User: The target is a GntR family transcriptional regulator from Pseudomonadota.

Target sequence: MSPKPVTYDPTRWSGFMTYVAEQGRLPATETLQVKTEKQPPAILGIFGKGVRNPLYRVERRRSIDERPVLVEDITINPALAPGLARHNLNGSLSGVLRDVYGLVVTRNHVEMRACALVRHTAECLGVKSGTPGLLVIRTSYDTRGRVIEYDQEYWCANAIRIEVDLTVA

Starting minibinder: DDSEELVDLEIVLDVDLKKTNPEDVLEKAKEKVEEAAEEAKDNGLLNSEVLIILALMLVVFVYFVFKFDDDS

Predicted starting complex, target first:
Amino acid sequence: MSPKPVTYDPTRWSGFMTYVAEQGRLPATETLQVKTEKQPPAILGIFGKGVRNPLYRVERRRSIDERPVLVEDITINPALAPGLARHNLNGSLSGVLRDVYGLVVTRNHVEMRACALVRHTAECLGVKSGTPGLLVIRTSYDTRGRVIEYDQEYWCANAIRIEVDLTVA
Amino acid sequence: DDSEELVDLEIVLDVDLKKTNPEDVLEKAKEKVEEAAEEAKDNGLLNSEVLIILALMLVVFVYFVFKFDDDS
Repeated sequence: MSPKPVTYDPTRWSGFMTYVAEQGRLPATETLQVKTEKQPPAILGIFGKGVRNPLYRVERRRSIDERPVLVEDITINPALAPGLARHNLNGSLSGVLRDVYGLVVTRNHVEMRACALVRHTAECLGVKSGTPGLLVIRTSYDTRGRVIEYDQEYWCANAIRIEVDLTVA
Repeated sequence: DDSEELVDLEIVLDVDLKKTNPEDVLEKAKEKVEEAAEEAKDNGLLNSEVLIILALMLVVFVYFVFKFDDDS
């Protein structure tokens, strides 16, 4: 029997964790890793010319009622956010970036792919390897076109009740 | 990294957070999900698992495009 998913209403303008709390459920964010490490050329290249390794890598797990729903693998340019690891990253990371570092996101590029959750990600989410999920890749930009963060999010399909009408001819 | 492609199903969207009407983006997201569903049907890949993933894509589109900064 599947755990009860959270109902999401896209007409409400609030973040995921705020929305979950408004429904009387218990959201949580746990920072799993904060590292400074060399990123592969494909990821480094997203940040643009002149940005050099190593970069920050922040891994977080988000849960509802102690059930994991997603894992985030977040890459950040240390030149824009020096000393990021000293801050509490279990809360609003975007809040830290904005309030401490003056970094404001004004544009997102979002790519989503159906995926099978495997290895470390499946373990972090407490699911069998091969479980269907969603990979969301979000690249966030400021008004100057700088990449503020590159976020790879792995979602478990069972965590959210989906109430939308789709038409498939 | 720690995922494998389950099906060849991908959606891409660029959103300017300062110029976007939420209802327009929801409609655009629905349109892209419906296009992906039709493509999956044409390729013989449409099943209940794919439909669930497509619906999740719609929810996550709205969540991350509009509201990612409100998490605390």

Model: All structures and binding outcomes here are computed predictions, not assay results.

User: The first candidate makes F68Y and S72E in the binder's tail. Phe68 grazes target Ser94, and Ser72 grazes Met17, Gly91 and Ser92. Tighter, looser or the same?

Model: About the same, as predicted, so the start remains the baseline. The candidate's pose is too uncertain to interpret.

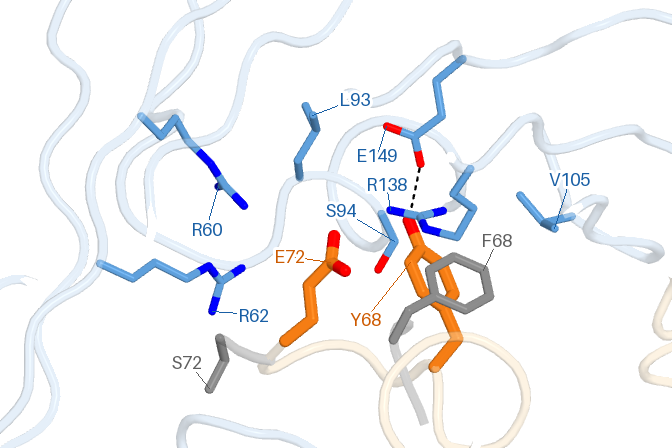
F68Y and S72E near target Arg60, Arg62 and Ser94, with old side chains gray, new ones orange and target residues blue. Throughout, dashed lines are the polar contacts of just the one model drawn; the text counts only contacts that most of the models share.

User: Claim: L46F, V60F and F66M make a better binder. Leu46 brushes target Val168, Val60 rests on Met112, Leu134, Val136 and Trp155, and Phe66 meets Trp13. Agree?

Model: Disagree; predicted binding is worse, and the baseline stays. No reliable pose emerges, so crowding by the larger Phe60 is only a guess.

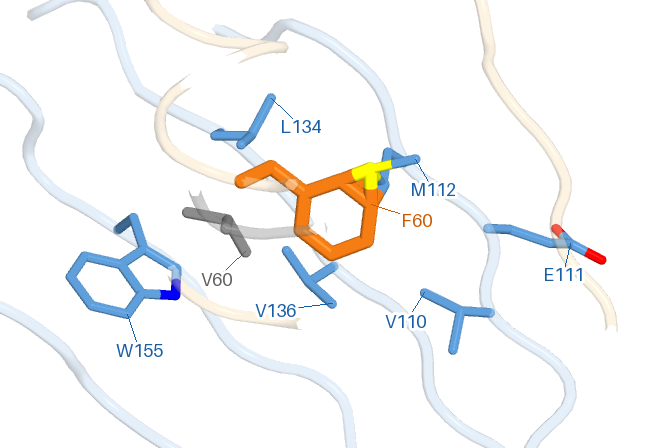
V60F with target Met112, Leu134, Val136 and Trp155.

User: How do K18E, V59A and S72E compare with the baseline? Lys18 touches target Thr106, Val59 touches Tyr8 and Ile162, and Ser72 has only glancing contacts.

Model: Predicted binding is better, making this the baseline. Glu18 keeps target Thr106, Ala59 keeps Tyr8, and Glu72 has no lasting partner. Binder Glu38 gains contacts with target Val168 and Ala169. Perhaps the smaller alanine lets the binder settle differently.

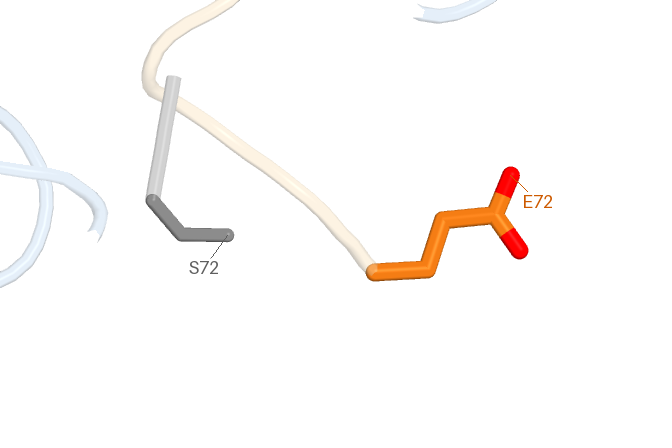
S72E, with the earlier binder superimposed on the candidate's pose and no target residue near enough to draw.

User: Do V15I, I52H and F66Y reduce the hold? Val15 pairs backbones with target Asn108, Ile52 skims Ala157, and Phe66 lies against Trp13.

Model: No, the modelled hold becomes firmer, and all three carry forward. Ile15 keeps the pairing. His52 hydrogen-bonds to the target backbone at Ala157 and Ile160, and Tyr66 does so at Trp13. Polar rings may suit these exposed backbone groups.

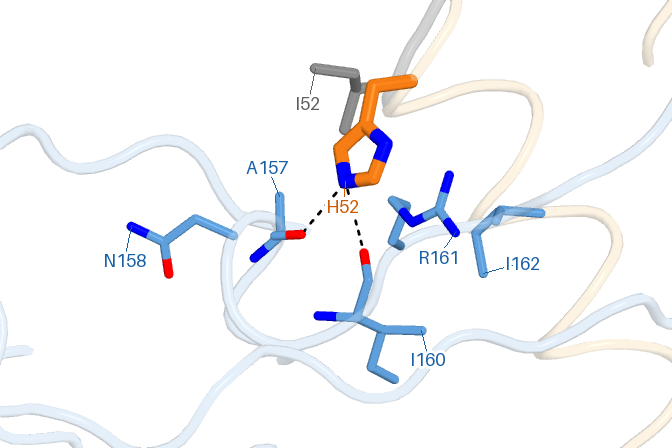
I52H with target Ala157, Ile160 and Arg161.

User: Would E10D and L56A hurt? Glu10 touches target Arg113 near the like-charged Glu111, and Leu56 sits against Leu134, Trp155 and Ala157.

Model: Yes, they're predicted to hurt and are dropped. Asp10 forms a salt bridge with target Arg113, but Ala56 hardly reaches the hydrophobic patch, and binder His52 loses Ala157. Lost packing probably outweighs the new charge pair.

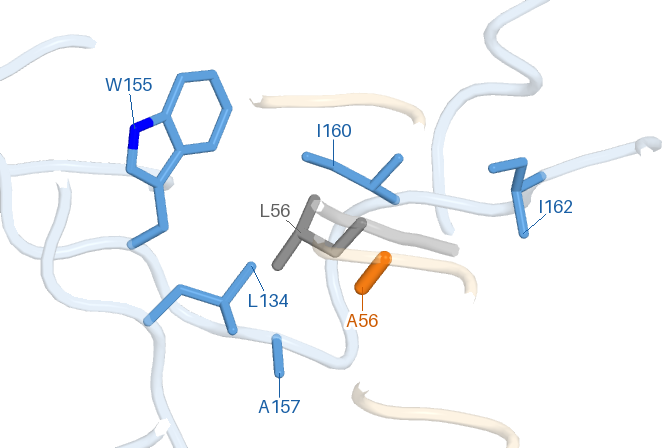
L56A with target Leu134, Trp155 and Ala157.

User: What's the verdict on S3Q and F68V? Ser3 contacts target Cys115 and Tyr154; Phe68 now contacts Phe16 and Met17.

Model: Much the same predicted binding, so neither is kept. Gln3 adds hydrogen bonds to target Val118 and Thr121, while Val68 loses steady contact. The effects may cancel, or both ends may matter little.

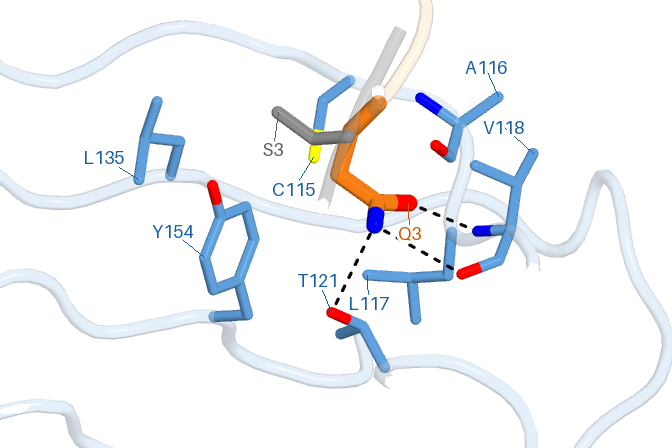
S3Q with target Val118, Thr121 and Tyr154.

User: Claim: L13M, D24Y and Y66D improve on the baseline. Leu13 pairs backbones with target Val110, Asp24 has no steady partner, and Tyr66 covers Trp13 through Gly15. Agree?

Model: Disagree; they're predicted to be about equal, and the baseline stands. Met13 keeps the pairing, Tyr24 finds no partner, and Asp66 hydrogen-bonds to target Gly15's backbone. A ring at binder position 66 therefore seems dispensable.

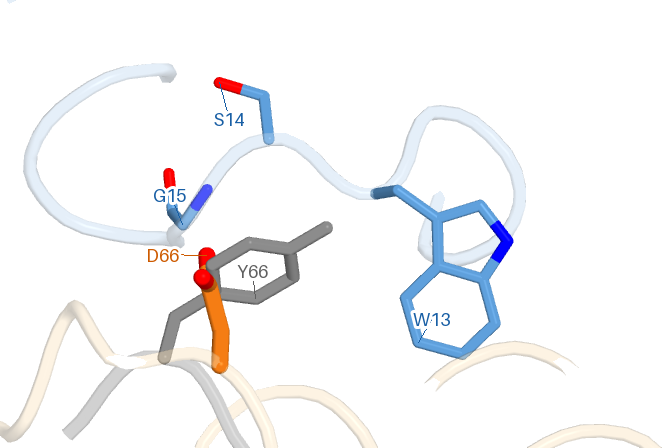
Y66D with target Trp13, Ser14 and Gly15.

User: Following V62T and Y63R, how does binding compare? Binder Val62 touches target Pro10, and Tyr63 touches Trp155.

Model: It's computed to be better, and both join the baseline. Thr62 keeps target Pro10, adds Trp13 and hydrogen-bonds to Tyr8, plausibly helped by adding a hydroxyl without extra bulk. Binder Arg63 lies near the target's like-charged Arg62, which doesn't explain a gain.

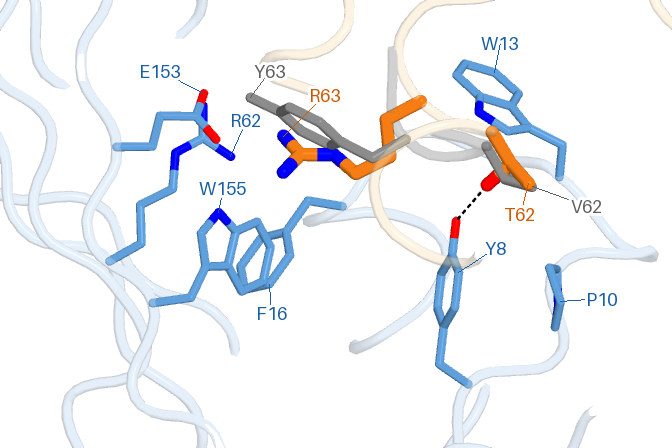
V62T and Y63R with target Tyr8, Pro10, Arg62 and Trp155.

User: Do L13F and F68Y weaken the hold? Leu13 pairs with target Val110, and Phe68 now leans on target Trp13.

Model: No, the predicted hold is far firmer, and both are adopted. The new residues keep the same contacts, leaving the large gain mostly unexplained. Elsewhere, binder Arg63 gains a salt bridge with target Glu153, Lys30 reaches Leu166, and His52 reaches Arg161, suggesting a subtle repositioning.

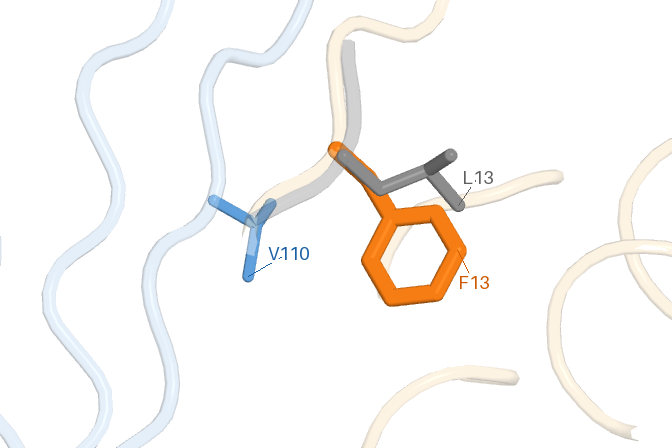
L13F with target Val110.

User: Would S3T and D71A hurt? Ser3 touches target Cys115 and Tyr154, while Asp71 forms salt bridges with Arg60 and Arg62.

Model: No real effect is expected, and the baseline is unchanged. Thr3 keeps its neighbours, while Ala71 gives up both bridges. They may be worth little, or binder Arg63's new bridge to target Glu72 may compensate.

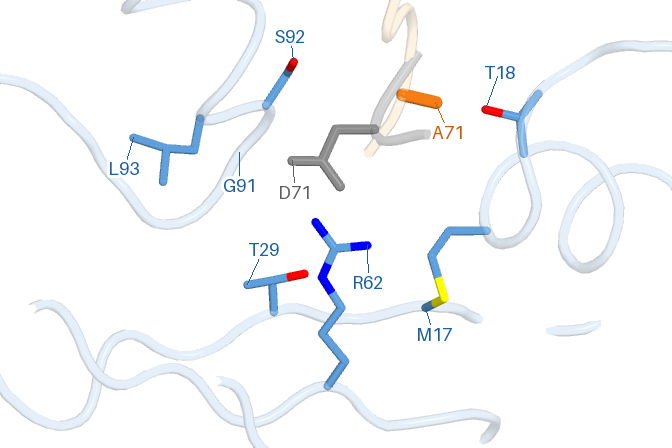
D71A with target Met17, Thr18 and Arg62.

User: Tighter, looser or the same with L56M, R63N and D71N? Leu56 fills the patch around target Leu134 and Ile160, Arg63 bridges to Glu153, and Asp71 to Arg60 and Arg62.

Model: Looser, by prediction, so they're discarded. Met56 keeps most of the patch but loses target Ile160, and both asparagines forfeit the salt bridges. Since alanine was tolerated at 71, positions 56 and 63 are likelier causes.

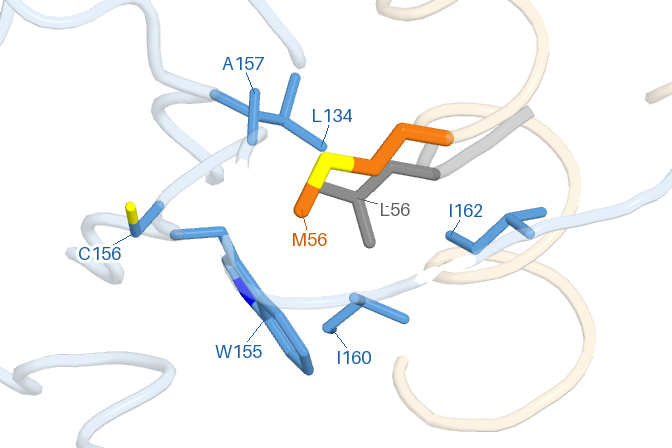
L56M with target Leu134, Trp155, Ile160 and Ile162.

User: Claim: V33K and A59V beat the baseline. Val33 rests on target Leu166, and Ala59 now on Ile162. Agree?

Model: Disagree; predicted binding is far worse, and neither stays. Lys33 loses target Leu166, as does binder Lys30; a charge probably suits that hydrophobic spot poorly. Val59 touches more, adding target Tyr8, Trp13 and Phe16, but may crowd them, consistent with the earlier gain that included V59A.

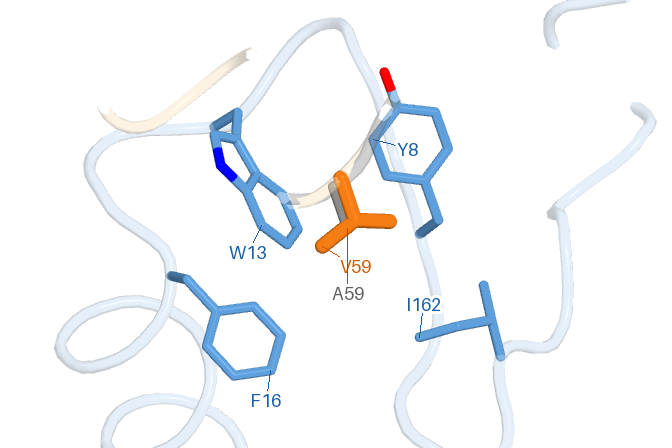
A59V with target Tyr8, Trp13, Phe16 and Ile162.

User: How do I11L, D14E and F61L compare? Ile11 pairs backbones with target Met112, Asp14 bridges to Arg107 and hydrogen-bonds to His109, and Phe61 touches Met112.

Model: Modelled binding is better, giving a new baseline. All three keep those contacts. Binder Leu6 gains target Ala114, while the first two binder residues lose hydrogen bonds. The contacts offer no clear reason for the improvement.

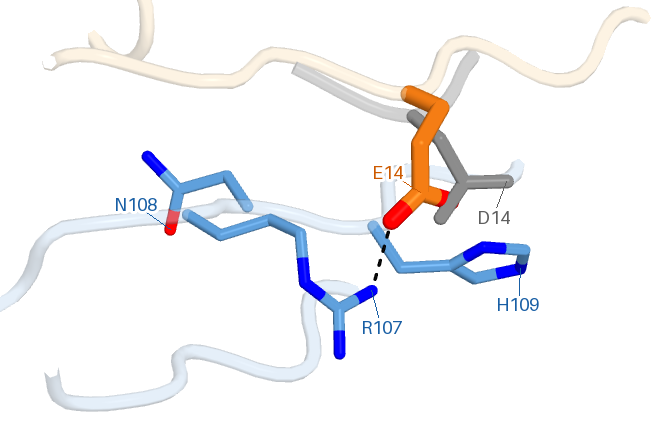
D14E with target Arg107, Asn108 and His109.

User: Do D16M, K41F and L51Q reduce the hold? Asp16 grazes target Thr106 and Arg107, Lys41 touches Val168 and hydrogen-bonds to Ala169's backbone, and Leu51 grazes Leu166.

Model: Yes, the predicted hold is reduced, so the baseline remains. Met16 rests on target Arg107 and Gln51 still grazes Leu166. Phe41 keeps Val168 but cannot make lysine's hydrogen bond, a possible cause of the loss.

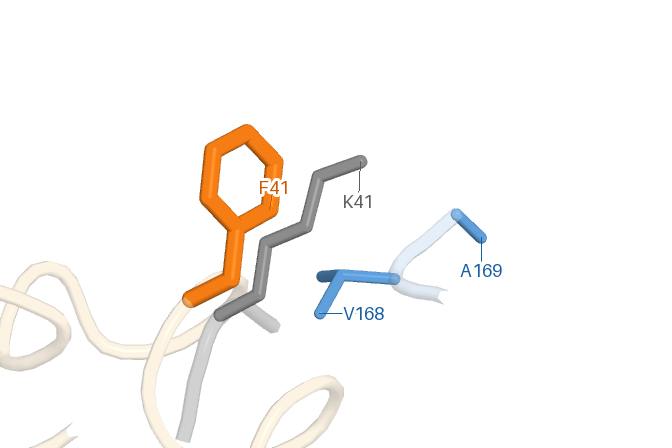
K41F with target Val168 and Ala169.

User: Would N21T, L46Y and A55S hurt? Asn21 has no steady contact, Leu46 brushes target Val168, and Ala55 meets Ile162.

Model: Likely no real effect in the model, and none is retained. Each replacement keeps its predecessor's contacts or lack of them. Serine is presumably small enough to sit against target Ile162.

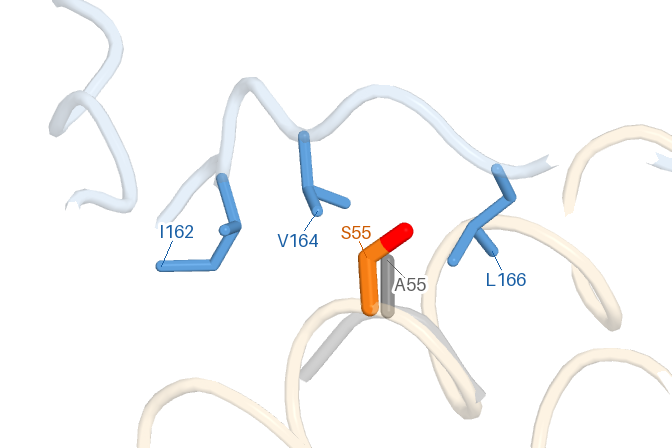
A55S with target Ile162, Val164 and Leu166.

User: What's the verdict on E14R and I53F? Glu14 engages target Arg107 and His109, and Ile53 touches Ala114.

Model: About the same predicted binding, so the baseline holds. Arg14 still touches target His109 but loses the salt bridge and hydrogen bond, while Phe53 adds Gly133 and Ala157. The extra packing may offset that loss.

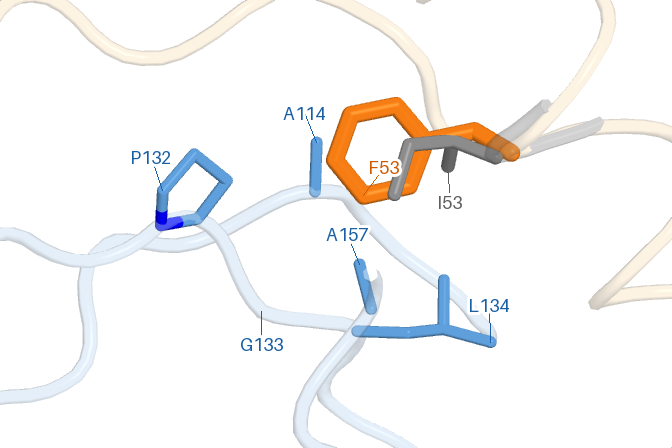
E14R's companion change I53F with target Ala114, Gly133 and Ala157.

User: Which design is best overall?

Model: The baseline reached with I11L, D14E and F61L, which is predicted to bind far better than the start. It also carries L13F, V15I, K18E, I52H, V59A, V62T, Y63R, F66Y, F68Y and S72E.

Its sequence: DDSEELVDLELVFEIDLEKTNPEDVLEKAKEKVEEAAEEAKDNGLLNSEVLHILALMLAVLTRFVYKYDDDE

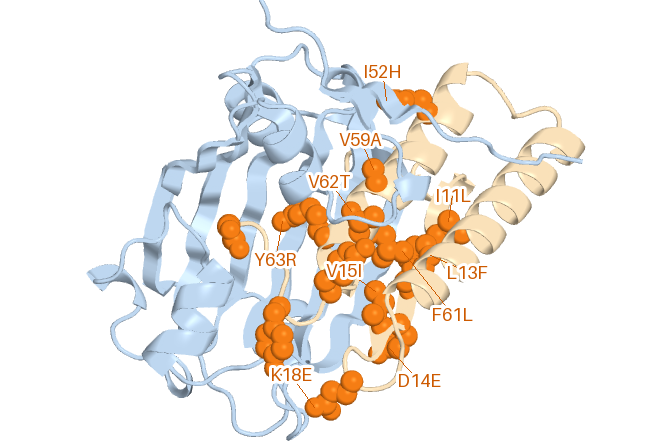
The whole final complex, with the target pale blue, the binder pale orange and side chains that differ from the start as orange spheres.

User: What does this target want from a binder?

Model: The predictions favor a strand, binder residues 9 to 17, pairing backbones along target Ala114 to Thr106, with Phe13 in the best version. Beside it, a helix sets hydrophobic Leu56, Met57, Val60 and Leu61 against the face formed by target Met112, Leu134, Val136 and Trp155. Binder Val33 covers target Leu166, and position 59 seems best kept small.

Around that core, they favor polar side chains: binder His52 and Lys41 for the target backbone, Thr62 near target Tyr8, and Arg63 for target Glu153. The salt bridges at binder positions 14 and 71 look negotiable.

Changes always came in groups, so individual credit is inferred. With that caution, the predictions argue against shrinking Leu56, adding bulk at 59 or 60, putting a charge at 33, or removing the polar groups at 41 and 63.